Nanobody variants against a Bacteroidaceae sigma factor

The surface this nanobody covers is mostly helical. One long helix presents a strip of leucine, phenylalanine and methionine side chains edged by polar and charged residues, and beside it lies a short, asparagine-rich loop between two other helices. It belongs to a sigma-70 family RNA polymerase sigma factor from Bacteroidaceae. All structures and outcomes here are computed predictions, plausible but untested by experiment.

Target sequence: MTDHTLLHRLHEGDAEAFSILYDQYSGKLYSFILKISNNNQYLAEDITQNVFLRVWEMHHEIDVNKSFQSFLSTMAKNMLLNHFKHQMVEFLYQENLASRPMASNSV

Starting nanobody: QVKLQESGGGLVQPGGSLRLSCASSVPISSFNVMGWYRQAPGKQRELVAGIILGEVIVYADSVKGRFTISRDDAKNTVFLQMNSLTTEDTAVYYCNAQTEIRSSEYDYWGQGTQVTVSS

The predicted pose of the binder on its target:
Amino acid sequence: MTDHTLLHRLHEGDAEAFSILYDQYSGKLYSFILKISNNNQYLAEDITQNVFLRVWEMHHEIDVNKSFQSFLSTMAKNMLLNHFKHQMVEFLYQENLASRPMASNSV
Amino acid sequence: QVKLQESGGGLVQPGGSLRLSCASSVPISSFNVMGWYRQAPGKQRELVAGIILGEVIVYADSVKGRFTISRDDAKNTVFLQMNSLTTEDTAVYYCNAQTEIRSSEYDYWGQGTQVTVSS
Repeated sequence: MTDHTLLHRLHEGDAEAFSILYDQYSGKLYSFILKISNNNQYLAEDITQNVFLRVWEMHHEIDVNKSFQSFLSTMAKNMLLNHFKHQMVEFLYQENLASRPMASNSV
Repeated sequence: QVKLQESGGGLVQPGGSLRLSCASSVPISSFNVMGWYRQAPGKQRELVAGIILGEVIVYADSVKGRFTISRDDAKNTVFLQMNSLTTEDTAVYYCNAQTEIRSSEYDYWGQGTQVTVSS
């Protein structure tokens, strides 16, 4: 079954097509996120799930004529970057509230 | 154990420049995030600049256009070039690095380097 046919079915709200596309692409997307996140397994799992959740939410807007792999990878990269962008300041909030010593380590 | 060492702070007149360095005891390619923070007297520590995944750069609005963060992987060092300094930039500047955010049992800080901008 071609990607174009599956993407057209997804655009129409076909849950079976979504499941087939998930099975086809989720492992590749996970591996992509691992590669760009320096092997962060938690983020790779979390972002993979959130990308496919977003794909289902916006299924009516999927461009059936464009690379689905590129679409997924771009969305995943944006989610990963936003995650680290927030983390750059979120730990400061916790650090300041706790008034704890610098270089707090946890396992 | 990861160690971060800042250098390059000092006393400088308004309008002057300084270049801060943060040397890492391990390859900086192993960090997801590296950055510079500062804490002025009576203020909370704040982000100045950061590099995410070795690629995406973020600046605080107050330093955009005046400060430049960069890295040299061969030297395991991150730099902060500070130009057009004002008295508002007076603070202790800290280097920070993080290896894994979710299992982020490890975030590392340097000891800090004082930057004083005074006429």

Numbering runs sequentially along each chain and follows no antibody scheme. In the starting model, binder V33 and I52 lie against target F84 and M88, with binder L47, L53 and V56 extending the hydrophobic cover. Binder E55 forms a salt bridge with target K77, and framework residues lie farther along the helix, over target F91, L92 and N96. In CDR1, S30 and N32 hydrogen-bond to target N38 and S37, respectively. In CDR3, I101 rests on target H83, F84 and Q87, and R102 reaches target Y42. Each variant is made from and compared with the baseline, the best design up to that point.

1. E100->Q + S103->R, both in CDR3, is expected to enhance affinity. Binder E100 only grazes target N40, whereas Q100 hydrogen-bonds to it through the main chain, lies against target L43 and bonds to target H83. Binder S103 has no stable partner, but R103 leans on the ring of target Y42. Binder V58 also picks up target M88 and binder E105 meets target Q87, while binder I101 lets go of F84 and Q87. A neutral amide that can both donate and accept hydrogen bonds probably suits this partly hydrophobic spot better than a carboxylate, although the variant does not separate the swaps. Both enter the baseline.

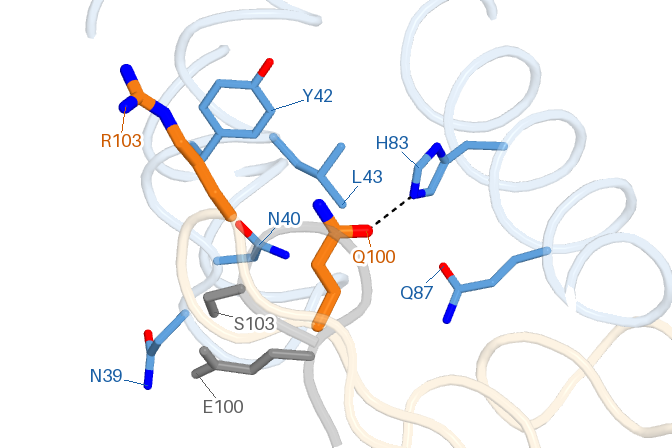
E100->Q + S103->R, with old side chains in gray, new ones in orange, and target N39, N40, Y42, L43, H83 and Q87 in blue. Dashes in these pictures mark polar contacts in a single prediction; some don't hold up in repeat predictions, and the text doesn't count them.

2. R102->G in CDR3 is also expected to enhance affinity. In the current baseline, binder R102 merely brushes target N40, Q41 and Y42, while the glycine makes a main-chain hydrogen bond to N40. The likely explanation is that the arginine has little left to do, and glycine's conformational freedom lets the backbone approach the target loop. G102 is carried forward.

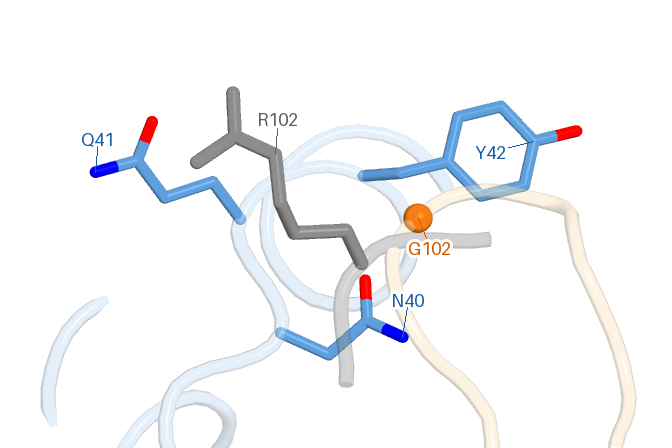
R102->G beside target N40, Q41 and Y42.

3. With F31->V in CDR1 + Y106->Q in CDR3, the prediction is reduced affinity. Binder residue 31 hardly reaches target N38 with either side chain. Binder Y106 rests against target N105, whereas Q106 only skims target F91. The nanobody shifts, and although binder N32 gains a hydrogen bond to target N38 and binder Q98 meets target M88, binder L53 loses target L81. Binder Q100 leaves target L43 and trades its main-chain bond to N40 for a side-chain one. Removing the aromatic rings may change how the loops are supported, but neither swap can be singled out. The baseline stays.

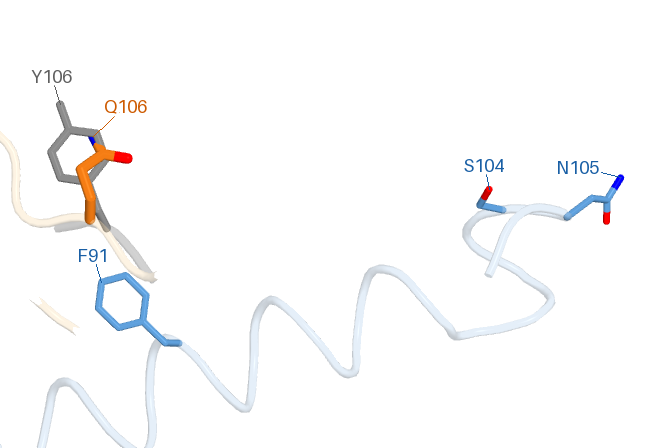
Y106->Q with target F91, S104 and N105.

4. V33->Y in CDR1 + Y108->L in CDR3 is expected to reduce affinity sharply. The nanobody can no longer be placed reliably, so only the old contacts offer clues. Binder V33 sits against target F84 and M88 in the middle of the interface, while binder Y108 makes just glancing contact with target N105 and S106. A tyrosine may be too large for the space the valine fills, though a contribution from the leucine cannot be excluded. Neither swap is kept.

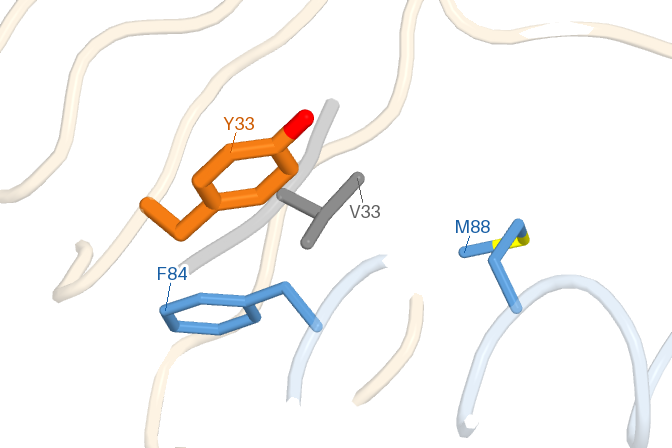
V33->Y with target F84 and M88.

5. E105->L in CDR3 leaves the expected affinity about the same. Binder E105 lies against target Q87, with the like charge of target E90 nearby. Leucine keeps the Q87 contact and removes the charge, which suggests that any repulsion here costs little. The baseline retains E105.

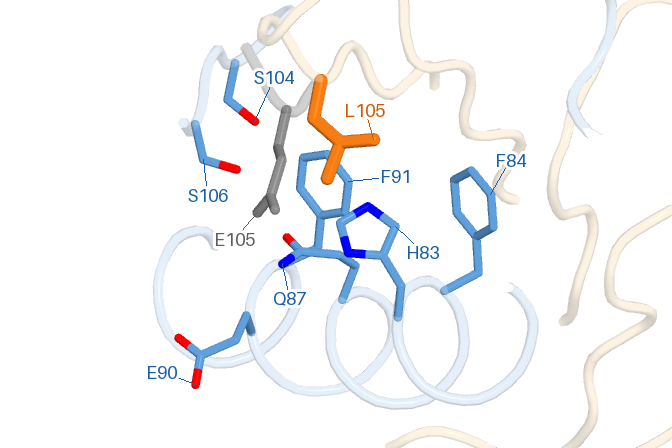
E105->L among target residues including H83, F84, Q87, E90 and F91.

6. Combining V58->I in CDR2 + Q100->E in CDR3 is expected to reduce affinity greatly. No dependable binding arrangement emerges. In the baseline, binder V58 touches target M88, and binder Q100 connects target N40, L43 and H83. Isoleucine adds only a little bulk, whereas glutamate restores a charge and removes a side-chain hydrogen-bond donor, making it the likelier cause on chemical grounds. The starting design does form a modelled interface with E100, so the surrounding sequence probably matters too. The variant is dropped.

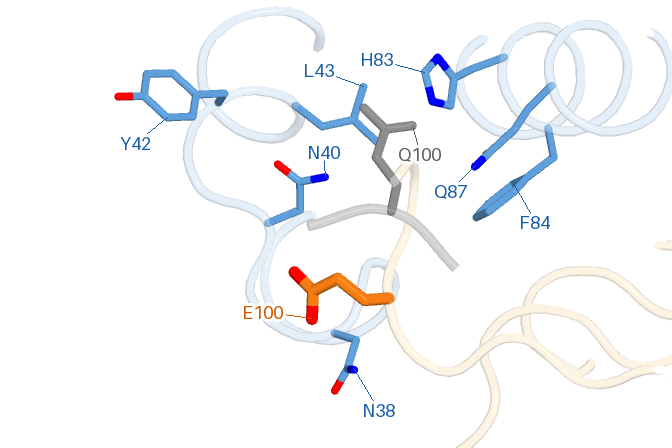
Q100->E with target residues including N40, L43, H83 and F84.

7. E55->D + V58->I, both in CDR2, is expected to enhance affinity. The shorter acid keeps the salt bridge to target K77, and the larger hydrophobic side chain stays on target M88. Elsewhere, binder Q98 gains a hydrogen bond to target Q87 and a contact with M88, while binder Y37 loses its bond to the M88 backbone and binder I52 leaves target F84. This looks like an adjustment of fit with the chemistry preserved, and the credit belongs to the pair. Since I58 is accommodated here, Q100->E becomes the stronger suspect in variant 6. D55 and I58 join the baseline.

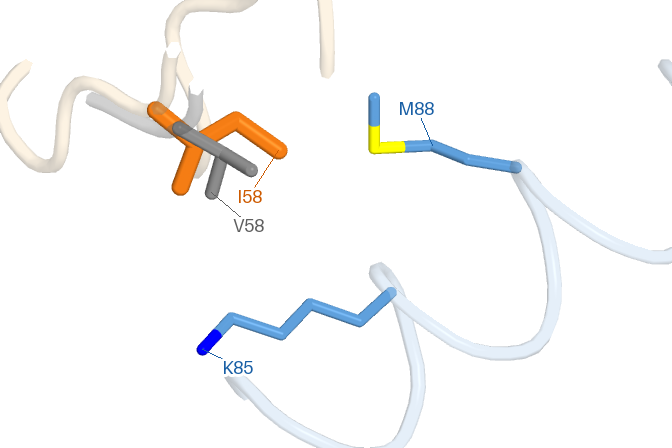
V58->I beside target K85 and M88.

8. Reversing a CDR3 charge with E105->K makes no appreciable difference to predicted affinity. Glutamate and lysine both lie along target Q87 and F91. The contact presumably depends on the aliphatic stem they share more than on the charge at the tip. The baseline is unchanged.

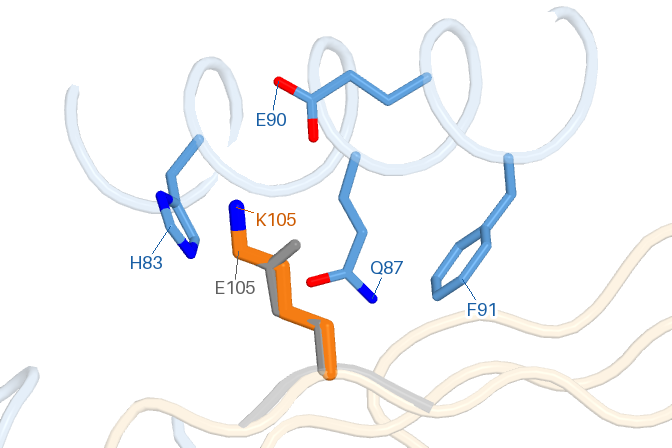
E105->K with target H83, Q87, E90 and F91.

9. D107->G in CDR3 is expected to reduce affinity by a wide margin. Binder D107 rests against target F91, and glycine has no lasting contact in its place. The nanobody moves, bringing binder W109 onto F91 and binder I52 onto target F84, but framework R45 loses its packing and salt bridge with target E95 and its main-chain bond to target N96. As the only swap, D107->G accounts for the result, perhaps because it both removes a contact and loosens the base of CDR3. D107 stays.

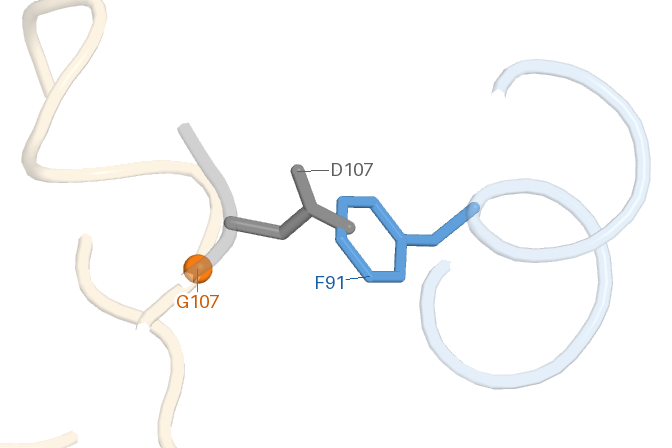
D107->G beside target F91.

10. A large reduction in affinity is expected from S29->A in CDR1 + T99->P in CDR3. The variant has no trustworthy position on the target. The old contacts do not explain this, since binder S29 scarcely reaches target N38 and binder T99 only grazes target Q87. One possibility is that proline, which restricts the backbone and lacks an amide hydrogen, distorts the stretch between binder Q98 and Q100, both of which engage the target. Both swaps are discarded.

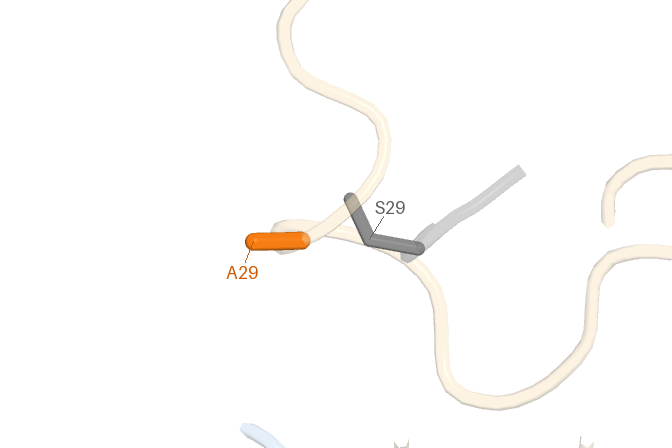
S29->A, with no target residue near enough to be drawn.

11. For E105->Y in CDR3, expected affinity is essentially unchanged. The ring keeps the contacts with target Q87 and F91 and extends to target H83, but binder Q98 loses its hydrogen bond to Q87. The gain and loss may offset each other. With leucine and lysine also making little difference, the simplest reading is that this position is permissive. E105 remains in the baseline.

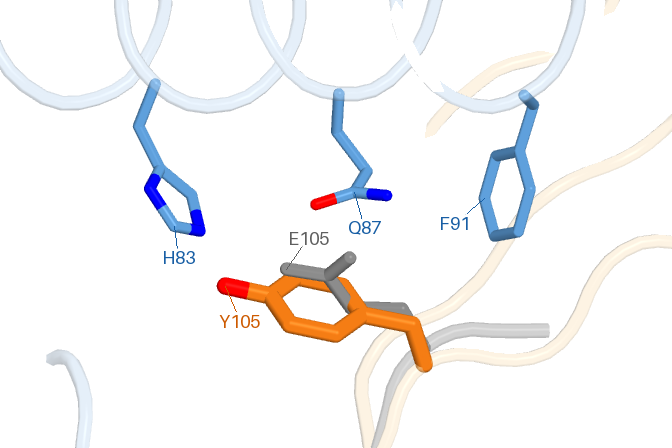
E105->Y with target H83, Q87 and F91.

12. V56->T in CDR2 + G102->N in CDR3 is expected to reduce affinity substantially. Threonine still touches target L81, though it brings a hydroxyl to a hydrophobic contact. Binder N102 loses the main-chain bond that glycine makes to target N40 and finds no stable replacement. Binder Q100 also comes off target F84, while binder I52 regains F84 and binder Y37 bonds again to the backbone of target M88. Neither arginine nor asparagine at 102 reproduces the glycine's bond, which fits a need for backbone freedom there, but the threonine may share the blame. The baseline stands.

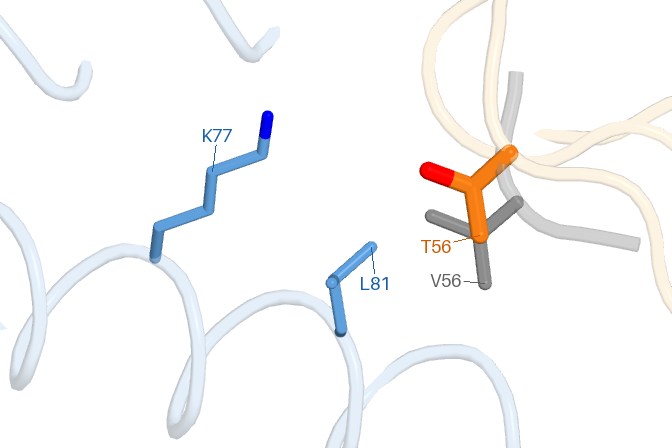
V56->T with target K77 and L81.

13. N32->F in CDR1 + D107->I in CDR3 brings a steep fall in predicted affinity. The model cannot settle on a convincing complex. In the baseline, binder N32 hydrogen-bonds to the backbone of target S37 while lying against target F84, and binder D107 contacts target F91. Phenylalanine cannot make that side-chain bond and needs much more room, and the branched isoleucine may disturb the base of CDR3. Either could be responsible, and neither is kept. An aromatic neighbour on the target does not guarantee that a more hydrophobic side chain will fit.

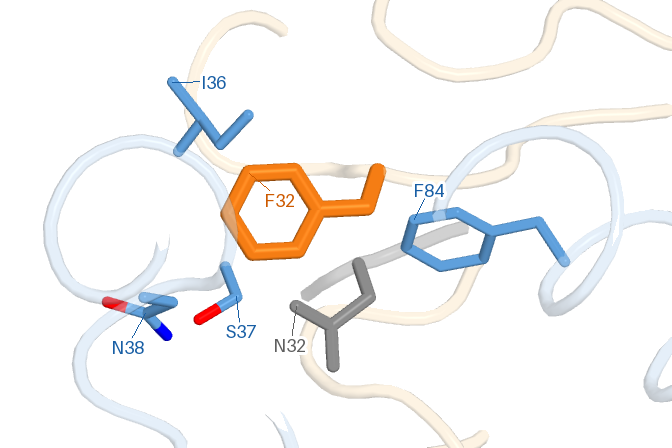
N32->F with target I36, S37, N38 and F84.

14. The CDR3 pair Q100->N + Y106->E is expected to reduce affinity strongly. Binder Q100 bonds to target N40 and H83 and lies against target L43 and F84, whereas N100 simply rests against N40. Binder E106 loses the tyrosine's faint contact with target Q87 and F91. As the nanobody shifts, binder R45 separates from target E95 and binder Q98 from target M88. New hydrogen bonds from binder N32 to target N38 and binder E105 to target Q87 do not make up for this, nor does binder I52 returning to F84. Asparagine keeps the amide but is probably too short to span the site, although the change at 106 may also contribute. The variant is set aside.

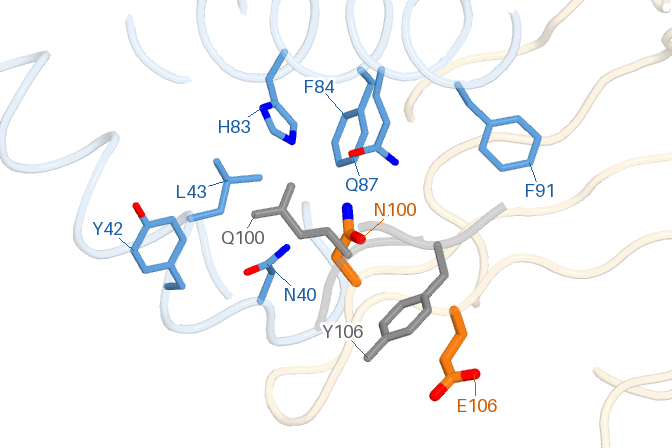
Q100->N + Y106->E with target residues including N40, L43, H83, F84, Q87 and F91.

15. With I58->R in CDR2 + Y106->Q in CDR3, affinity is expected to be much reduced. The binding geometry is too uncertain to read new contacts. Binder I58 lies against target M88, where a long, charged arginine is plausibly a poor substitute. Binder Y106 is only at the fringe of target Q87 and F91, yet every variant replacing it fares worse. It is never changed alone, so a role in supporting the loop remains a conjecture. Neither swap is carried forward.

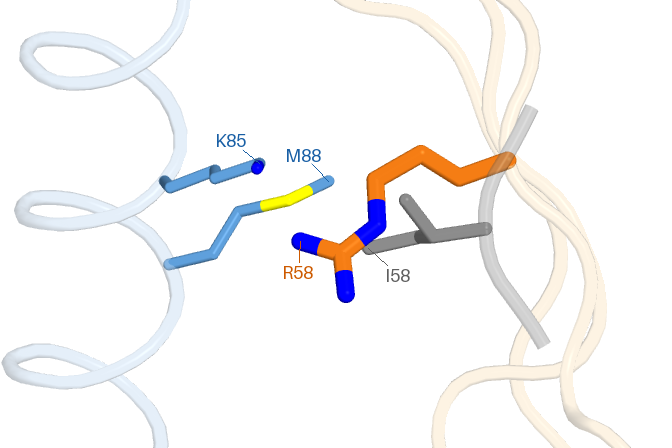
I58->R with target K85 and M88.

16. S30->D in CDR1 is expected to have little effect on affinity. Serine and aspartate both hydrogen-bond to target N38 through the binder's main chain, which probably explains why the side chain makes so little difference. The baseline keeps S30.

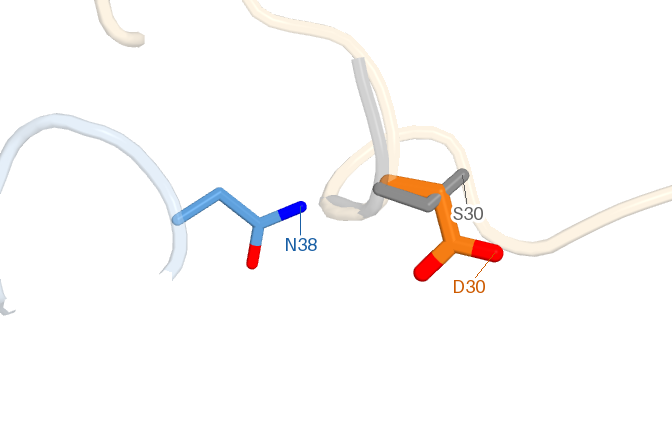
S30->D beside target N38.

The best design overall is variant 7, which carries E55->D + V58->I + E100->Q + R102->G + S103->R. Together these swaps are expected to enhance affinity greatly over the start, and the interface is predicted with confidence.

Final nanobody: QVKLQESGGGLVQPGGSLRLSCASSVPISSFNVMGWYRQAPGKQRELVAGIILGDVIIYADSVKGRFTISRDDAKNTVFLQMNSLTTEDTAVYYCNAQTQIGRSEYDYWGQGTQVTVSS

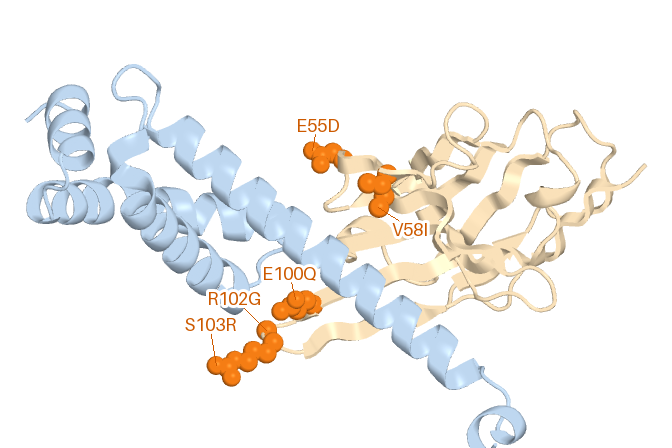
The whole final complex, with the target in pale blue, the binder in pale orange and the side chains that differ from the start as orange spheres.

The predictions favor a binder that covers the target's hydrophobic strip, L80, L81, F84 and M88, with aliphatic side chains, here binder V33, L47, I52, L53, V56 and I58. Complementary charges flank that cover, with binder D55 facing target K77 and binder R45 facing target E95. Binder Q98 and D107 engage the stretch around target Q87 and F91.

Around the target's asparagine-rich loop, the preference is for hydrogen bonds and a backbone able to reach them. The favored binder has a small amide at 32, a neutral amide with glutamine's length at 100, and glycine at 102, with R103 lying on target Y42. Binder position 105 accepts acidic, basic, aliphatic and aromatic side chains, and position 30 accepts serine or aspartate, with no predicted gain from changing either.

The clearest thing to avoid in the binder is glycine at 107. Paired swaps also argue, less directly, against large rings at 32 or 33, polar or charged residues at 56 or 58, proline at 99, an acid or a shorter amide at 100, asparagine at 102, and loss of the tyrosine at 106.